# A nanobody against the BRCT domain of Mesoplasma florum DNA ligase

The target is the BRCT domain of DNA ligase from Mesoplasma florum, an enzyme that seals breaks in the DNA backbone.

Target sequence: NTESTISEKSFVITGTLSESRDYFKDIIELNNGKVIGSVSKKTDYVLAGENAGSKLTKAEELNVKVINEEEFFAILKGE

The binder is a nanobody of 119 residues, starting from this sequence: QVQLQESGGGLVQSGGSLRLSCAASRNILLFKDIGWYRQAPGNQRELVASINYLGRTNYVDSVKGRFTISRDIAENTVYLQMNSLNPEDTAVYYCKGTDISARERKDYWGKGTQVTVSS

Backbone model:
Amino acid sequence: NTESTISEKSFVITGTLSESRDYFKDIIELNNGKVIGSVSKKTDYVLAGENAGSKLTKAEELNVKVINEEEFFAILKGE
Amino acid sequence: QVQLQESGGGLVQSGGSLRLSCAASRNILLFKDIGWYRQAPGNQRELVASINYLGRTNYVDSVKGRFTISRDIAENTVYLQMNSLNPEDTAVYYCKGTDISARERKDYWGKGTQVTVSS
């Protein structure tokens, strides 16, 4: 019985990633995470690709953890 | 390290059925897809059926309607139900999983299980 490392964690996805936004959304939700549209103080992660804009600025203002794609997969795999 | 272990192979008469299991040492949702491949003596290893992380399935034409791939996420296991077997299905069947991170392009293979279909 393996618990997901991102269970109950909320993500905002922004910018351009190596796969479609839906690919990452599906992975997050299948592993019991949540994808939300706006950054708030309750957001656990901002998953940021290339050319991330105002959502990245908002994450910095609210002290929300920003991760890239490599960091996301590392977290997901428990590394 | 990631391990895939096949089981369920054996000898069966033509028209019979077998169910293969592929037990993974990692949460199967951490594979972009998991597939069954088979290799008969003297032939290339060929895809039989696959199931992706969303649960969507794909089959080669020669097994459509006869084989069903499925999964049990809680048990980290992928199954291949093989019905209406014929001698042409005789092969070693391998489980292959592709890492969920597309950039790594890392594949994992089991050691295989023999399926022999007699006339």

Residues are numbered sequentially along each chain, without an antibody numbering scheme. The site is mostly helical. One stretch of the target presents Tyr23, Asp26, Ile27 and Leu30, another presents Glu69, Glu70, Phe73, Leu76 and Lys77, and Ser18 and Glu19 lie in a loop at the edge.

All structures and shifts in binding described here come from computation, not experiment. Each mutant is built on the baseline, the best design so far, and compared with it.

## The CDR loops over the helical face

With glycine in place of the binder's Leu30, in CDR1, predicted binding is much weaker. The leucine rests against the target's Leu76, and the mutant has no reliable pose. Glycine removes a hydrophobic side chain and loosens the backbone, and either could be costly.

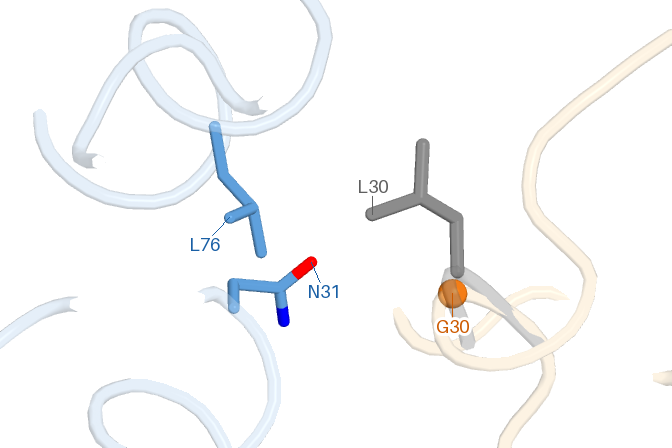
Glycine in place of binder Leu30, laid onto the baseline pose near target Asn31 and Leu76, with the old side chain gray, the new residue orange and target residues blue. Here and below, any dashes link polar atoms that lie close in one sampled model; the description keeps to bonds found in a majority of the models.

Two CDR3 changes together, glycine in place of Ser101 and methionine in place of Arg103, leave predicted binding about the same. Ser101 lies against the target's Phe73, while Arg103 touches Ser18 and forms salt bridges with Glu69 and Glu70. The glycine only grazes Phe73 and Lys77, and the methionine only Glu70. Elsewhere, the binder's Glu104 loses its salt bridge to Lys77, and its Arg26 moves away from that like charge. Either these contacts are worth little or the effects cancel. The baseline stands.

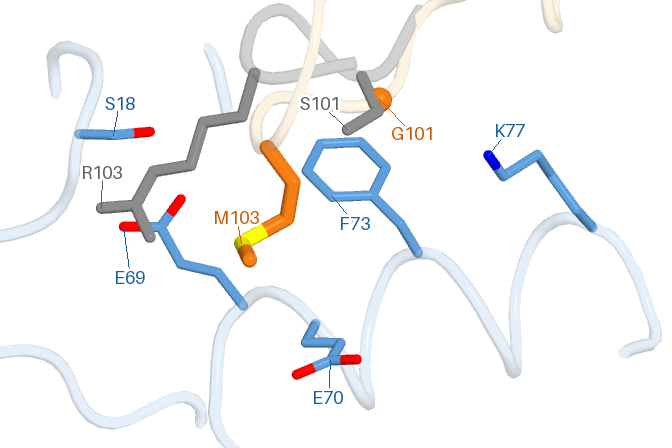
Glycine in place of binder Ser101 and methionine in place of Arg103, with target Ser18, Glu69, Glu70, Phe73 and Lys77.

Asparagine in place of Tyr53, in CDR2, is predicted to bind worse. The tyrosine ring lies on the target's Tyr23 and Leu30, whereas the mutant cannot be placed with confidence. A short polar amide is probably poor cover for that nonpolar patch.

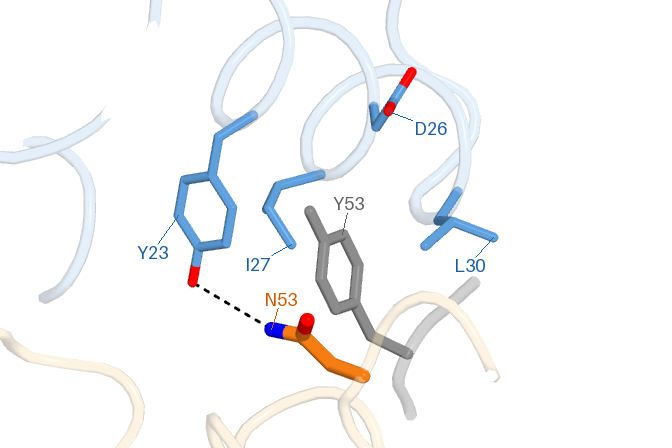
Asparagine in place of binder Tyr53, with target Tyr23, Asp26, Ile27 and Leu30.

Histidine in place of Leu29, together with methionine in place of Asp99, comes out far behind in the prediction. In the baseline, Leu29 of CDR1 meets the target's Leu30, and Asp99 of CDR3 pairs with the target's Lys77. The mutant trades a leucine for a polar ring and removes a charge, but it has no dependable pose and the blame cannot be divided.

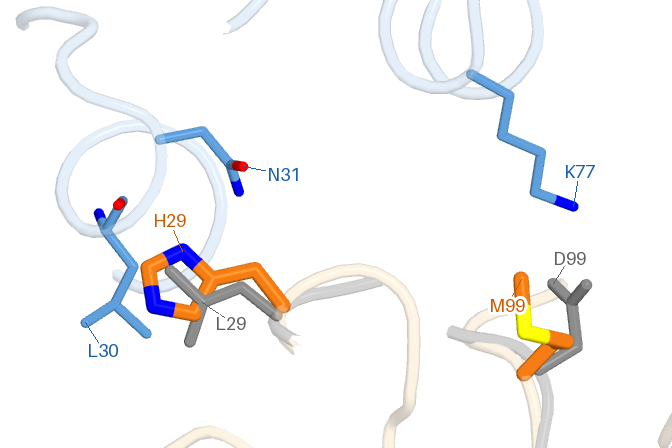
Histidine in place of binder Leu29 and methionine in place of Asp99, laid onto the baseline pose near target Leu30, Asn31 and Lys77.

## Around the target's Lys77

Lysine in place of Arg26, in CDR1, is predicted to diminish binding. The arginine sits near the target's Lys77, an apparently awkward meeting of positive charges, and the lysine makes no lasting contact with the target. These contacts do not explain the loss, though charge alone seems not to be enough here.

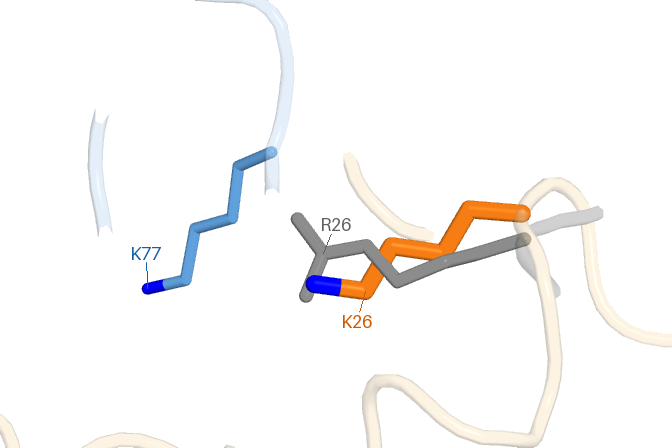
Lysine in place of binder Arg26, with target Lys77.

When leucine in place of Arg26 is combined with tryptophan in place of Leu29, predicted binding is weaker. The mutant removes the positive charge beside the target's Lys77 and puts a bulky ring where leucine meets the target's Leu30. Its pose is uncertain, and either change could be responsible.

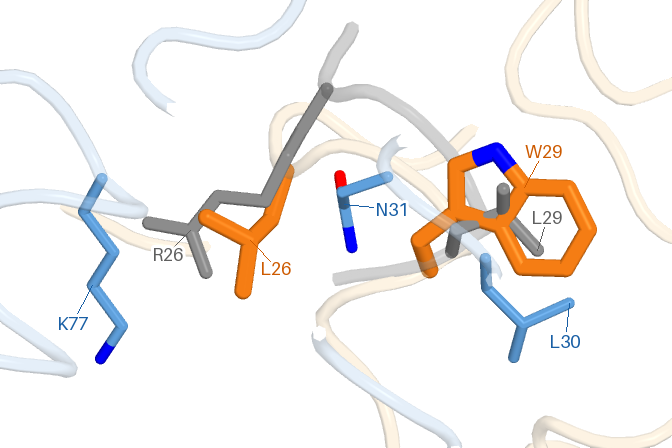
Leucine in place of binder Arg26 and tryptophan in place of Leu29, with target Leu30, Asn31 and Lys77.

The mutant with methionine in place of Ile100, in CDR3, is predicted to bind more weakly. The isoleucine bridges the two helical stretches, touching the target's Ile27 and Phe73 while its backbone hydrogen-bonds to Tyr23. No trustworthy pose emerges with methionine. Since it is also hydrophobic, the likely issue is shape: a flexible chain replaces a compact one branched next to the backbone.

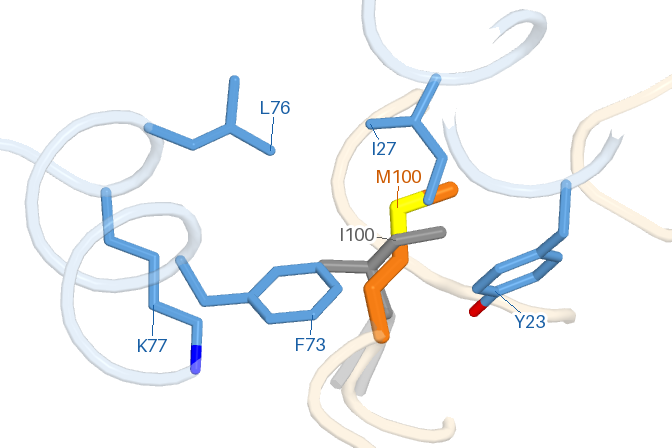
Methionine in place of binder Ile100, with target Tyr23, Ile27, Phe73, Leu76 and Lys77.

Glutamate in place of Asp99 gives much weaker predicted binding. The aspartate forms a salt bridge with the target's Lys77, and although glutamate keeps the charge, the model no longer settles on a pose. One extra methylene may misplace the carboxylate or disturb CDR3. The methionine tried earlier is also longer than aspartate, which fits a need for a short acid.

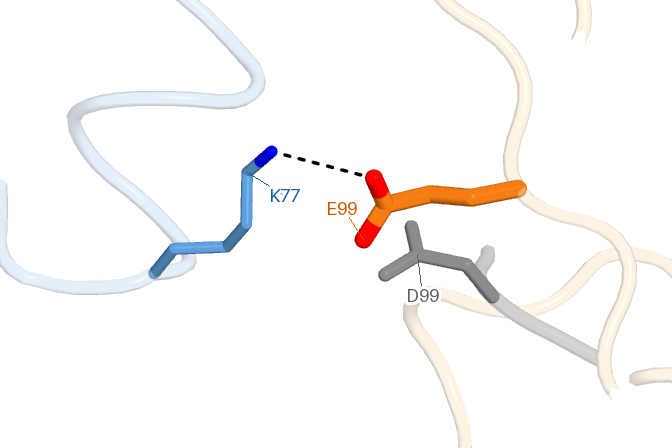
Glutamate in place of binder Asp99, with target Lys77.

## The acidic rim and the target's Leu30

Serine in place of Arg103 makes no real difference to predicted binding, and the arginine stays. Its contact with the target's Ser18 and its salt bridges to Glu69 and Glu70 give way to a glancing touch on Glu69. As the methionine mutant suggested, those ion pairs seem to add little, perhaps because water competes well for charges at the rim.

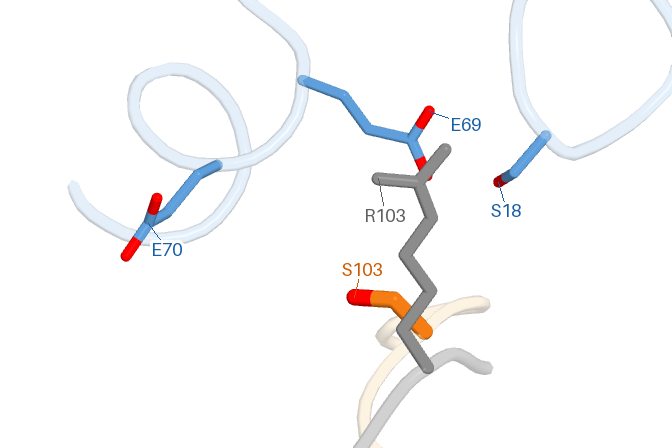
Serine in place of binder Arg103, with target Ser18, Glu69 and Glu70.

With isoleucine in place of Leu29, the prediction is essentially level with the baseline, which is retained. Isoleucine meets the target's Leu30 as leucine does, although the binder's Tyr53 loses touch with that residue. Another aliphatic side chain of the same size appears to serve equally well.

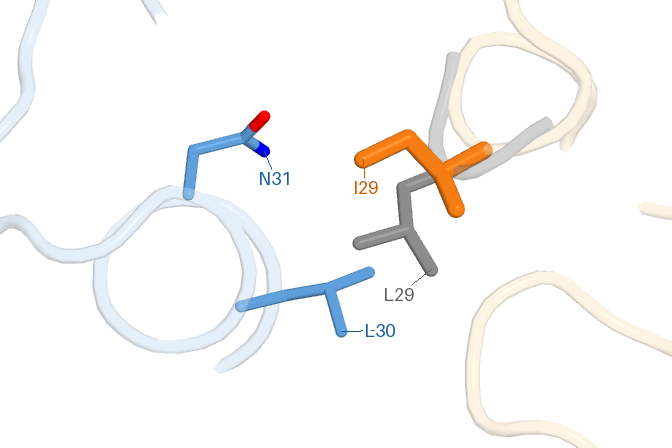
Isoleucine in place of binder Leu29, with target Leu30 and Asn31.

Tyrosine in place of Leu29 is predicted to bind far worse. The snug contact with the target's Leu30 gives way to a complex with no convincing pose. Every mutant with a ring here has fallen behind in the prediction, and this one isolates the effect, suggesting that the spot suits a modest aliphatic group.

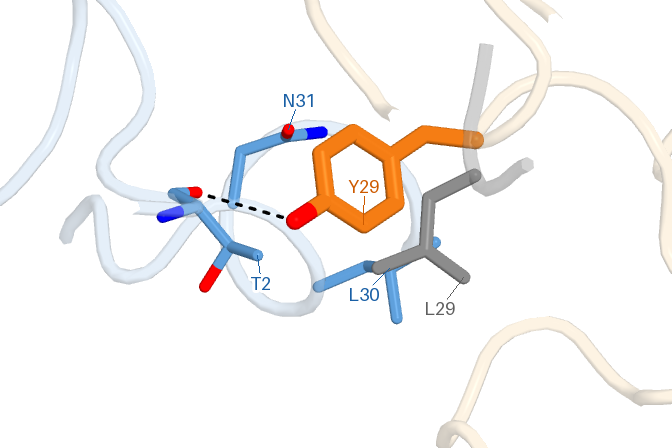
Tyrosine in place of binder Leu29, with target Thr2, Leu30 and Asn31.

## CDR3 over the target's Phe73

Aspartate in place of Ser101 is predicted to bind much more tightly, and this mutant becomes the baseline. Like serine, the aspartate lies on the target's Phe73, but it brings a negative charge close to Glu69. The binder's Leu30 gains contact with the target's Lys77, while Glu104 loses its salt bridge to that lysine. These contacts do not readily account for so large a gain. Aspartate may steady the CDR3 turn or suit the charge around Lys77, but both ideas are conjecture.

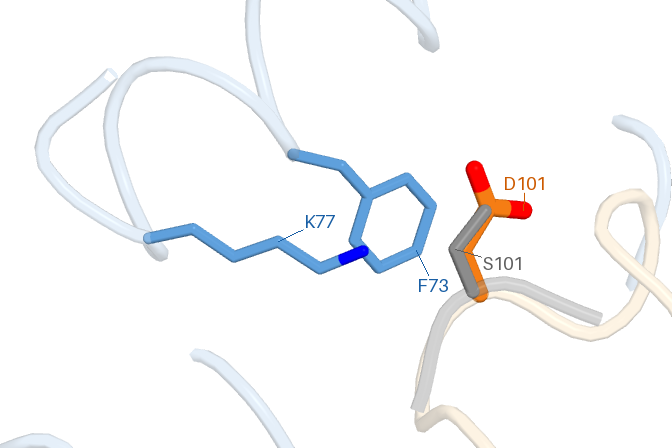
Aspartate in place of binder Ser101, with target Phe73 and Lys77.

For proline in place of Arg103, predicted binding is far weaker than for the new baseline. The arginine touches the target's Ser18 and pairs with Glu69, whereas the proline lies on Phe73. The neighbours rearrange too: the binder's Asp101 leaves Glu69 and pairs with Lys77, Ala102 reaches Phe73, Arg105 pairs with Glu19, and the binder's Leu30 loses Lys77. Serine and methionine were tolerated here, albeit before Asp101 arrived, so proline's backbone restriction is a likelier cause than the missing charge.

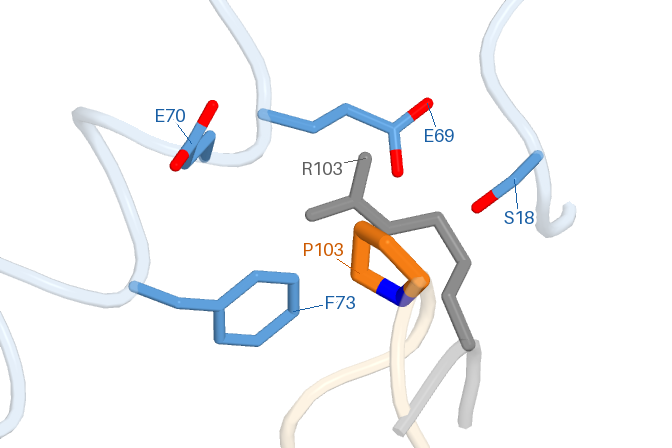
Proline in place of binder Arg103, with target Ser18, Glu69, Glu70 and Phe73.

Leucine in place of Ile100 comes out behind in the prediction. It keeps the backbone hydrogen bond to the target's Tyr23 and the contacts with Ile27 and Phe73, so the partners alone offer no explanation. Taken with the methionine result, it suggests that isoleucine's branching matters, for fit or for loop conformation.

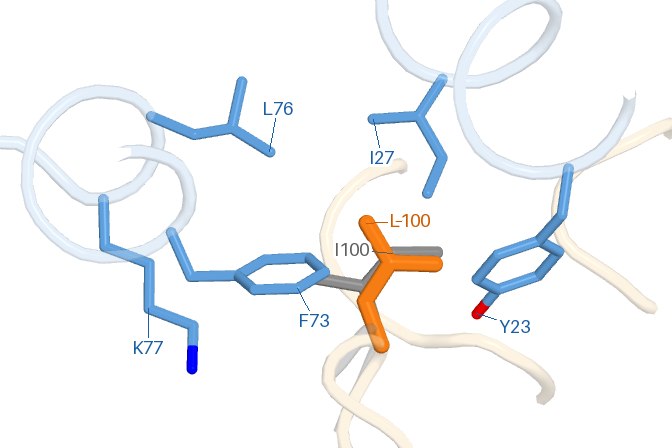
Leucine in place of binder Ile100, with target Tyr23, Ile27, Phe73, Leu76 and Lys77.

Putting glutamate in place of Asp101 is predicted to diminish binding. The longer acid still lies on the target's Phe73, escapes Glu69 and forms a salt bridge with Lys77, all of which looks favorable. Aspartate's advantage therefore probably depends on its short geometry as well as any effect of charge.

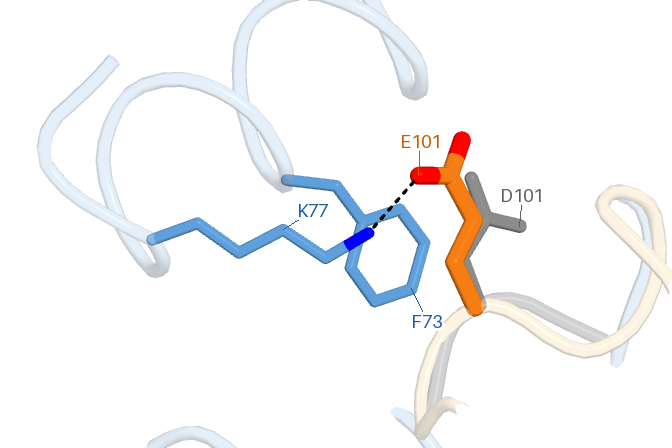
Glutamate in place of binder Asp101, with target Phe73 and Lys77.

## The face around the target's Tyr23

A mutant with tyrosine in place of Arg26 and arginine in place of Tyr53 is predicted to bind much more weakly. In this baseline, Arg26 lies against the target's Lys77 and forms a salt bridge with Glu79, a possible clue to its value, while the new tyrosine holds no stable contact. Arg53 still reaches the target's Tyr23 and Leu30, but puts a charge on a largely nonpolar patch. Both changes could contribute.

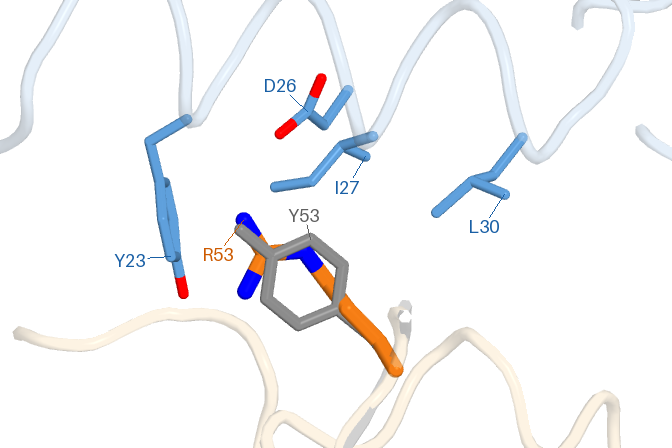
Arginine in place of binder Tyr53, with target Tyr23, Asp26, Ile27 and Leu30.

With phenylalanine in place of Tyr53 and proline in place of Ala102, predicted binding is stronger, and both changes are carried forward. The ring keeps the target's Tyr23 and Leu30 and adds Asp26 and Ile27, perhaps settling closer without its hydroxyl. Where alanine touches only the target's Glu19, proline also meets Tyr23 and Phe73, and it may stiffen CDR3 in a useful shape. Neither change is tested alone, so the credit belongs to the pair.

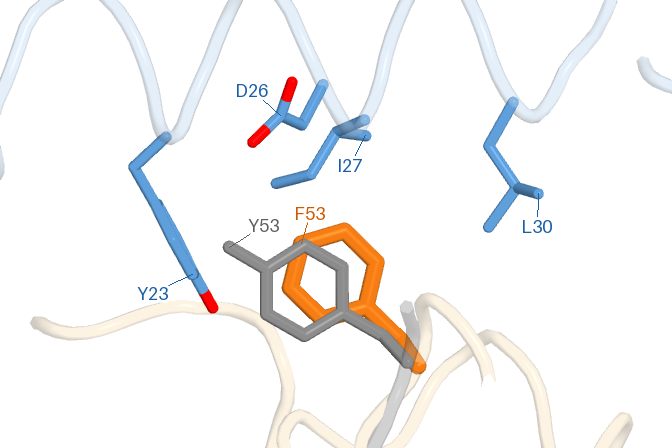
Phenylalanine in place of binder Tyr53, with target Tyr23, Asp26, Ile27 and Leu30.

## The interface as a whole

The best design carries Phe53, Asp101 and Pro102. It is predicted to bind far better than the starting nanobody, and its interface is modelled with confidence.

Final sequence: QVQLQESGGGLVQSGGSLRLSCAASRNILLFKDIGWYRQAPGNQRELVASINFLGRTNYVDSVKGRFTISRDIAENTVYLQMNSLNPEDTAVYYCKGTDIDPRERKDYWGKGTQVTVSS

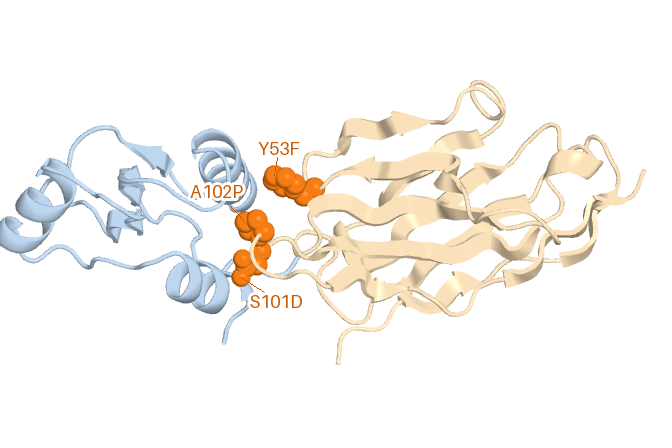
The final complex, with the target pale blue, the binder pale orange and the side chains that differ from the start as orange spheres.

The predictions favor close nonpolar cover for the target's Tyr23, Ile27, Leu30, Phe73 and Leu76. On the binder, that means leucine or isoleucine at 29, leucine at 30, an aromatic ring at 53 and specifically isoleucine at 100. Phenylalanine at 53 with proline at 102 extends that cover.

Among charged positions, they favor aspartate at 99, facing the target's Lys77, aspartate at 101, over Phe73, and arginine at 26. Position 103 is more forgiving. The binder's Lys32, paired with the target's Glu19, and Leu54, against Asp26, persist but are untested.

The predictions argue against rings at 29, glycine at 30, a small polar residue at 53, longer acids at 99 or 101 and proline at 103. On this modelled surface, side-chain shape appears to count for more than an extra salt bridge.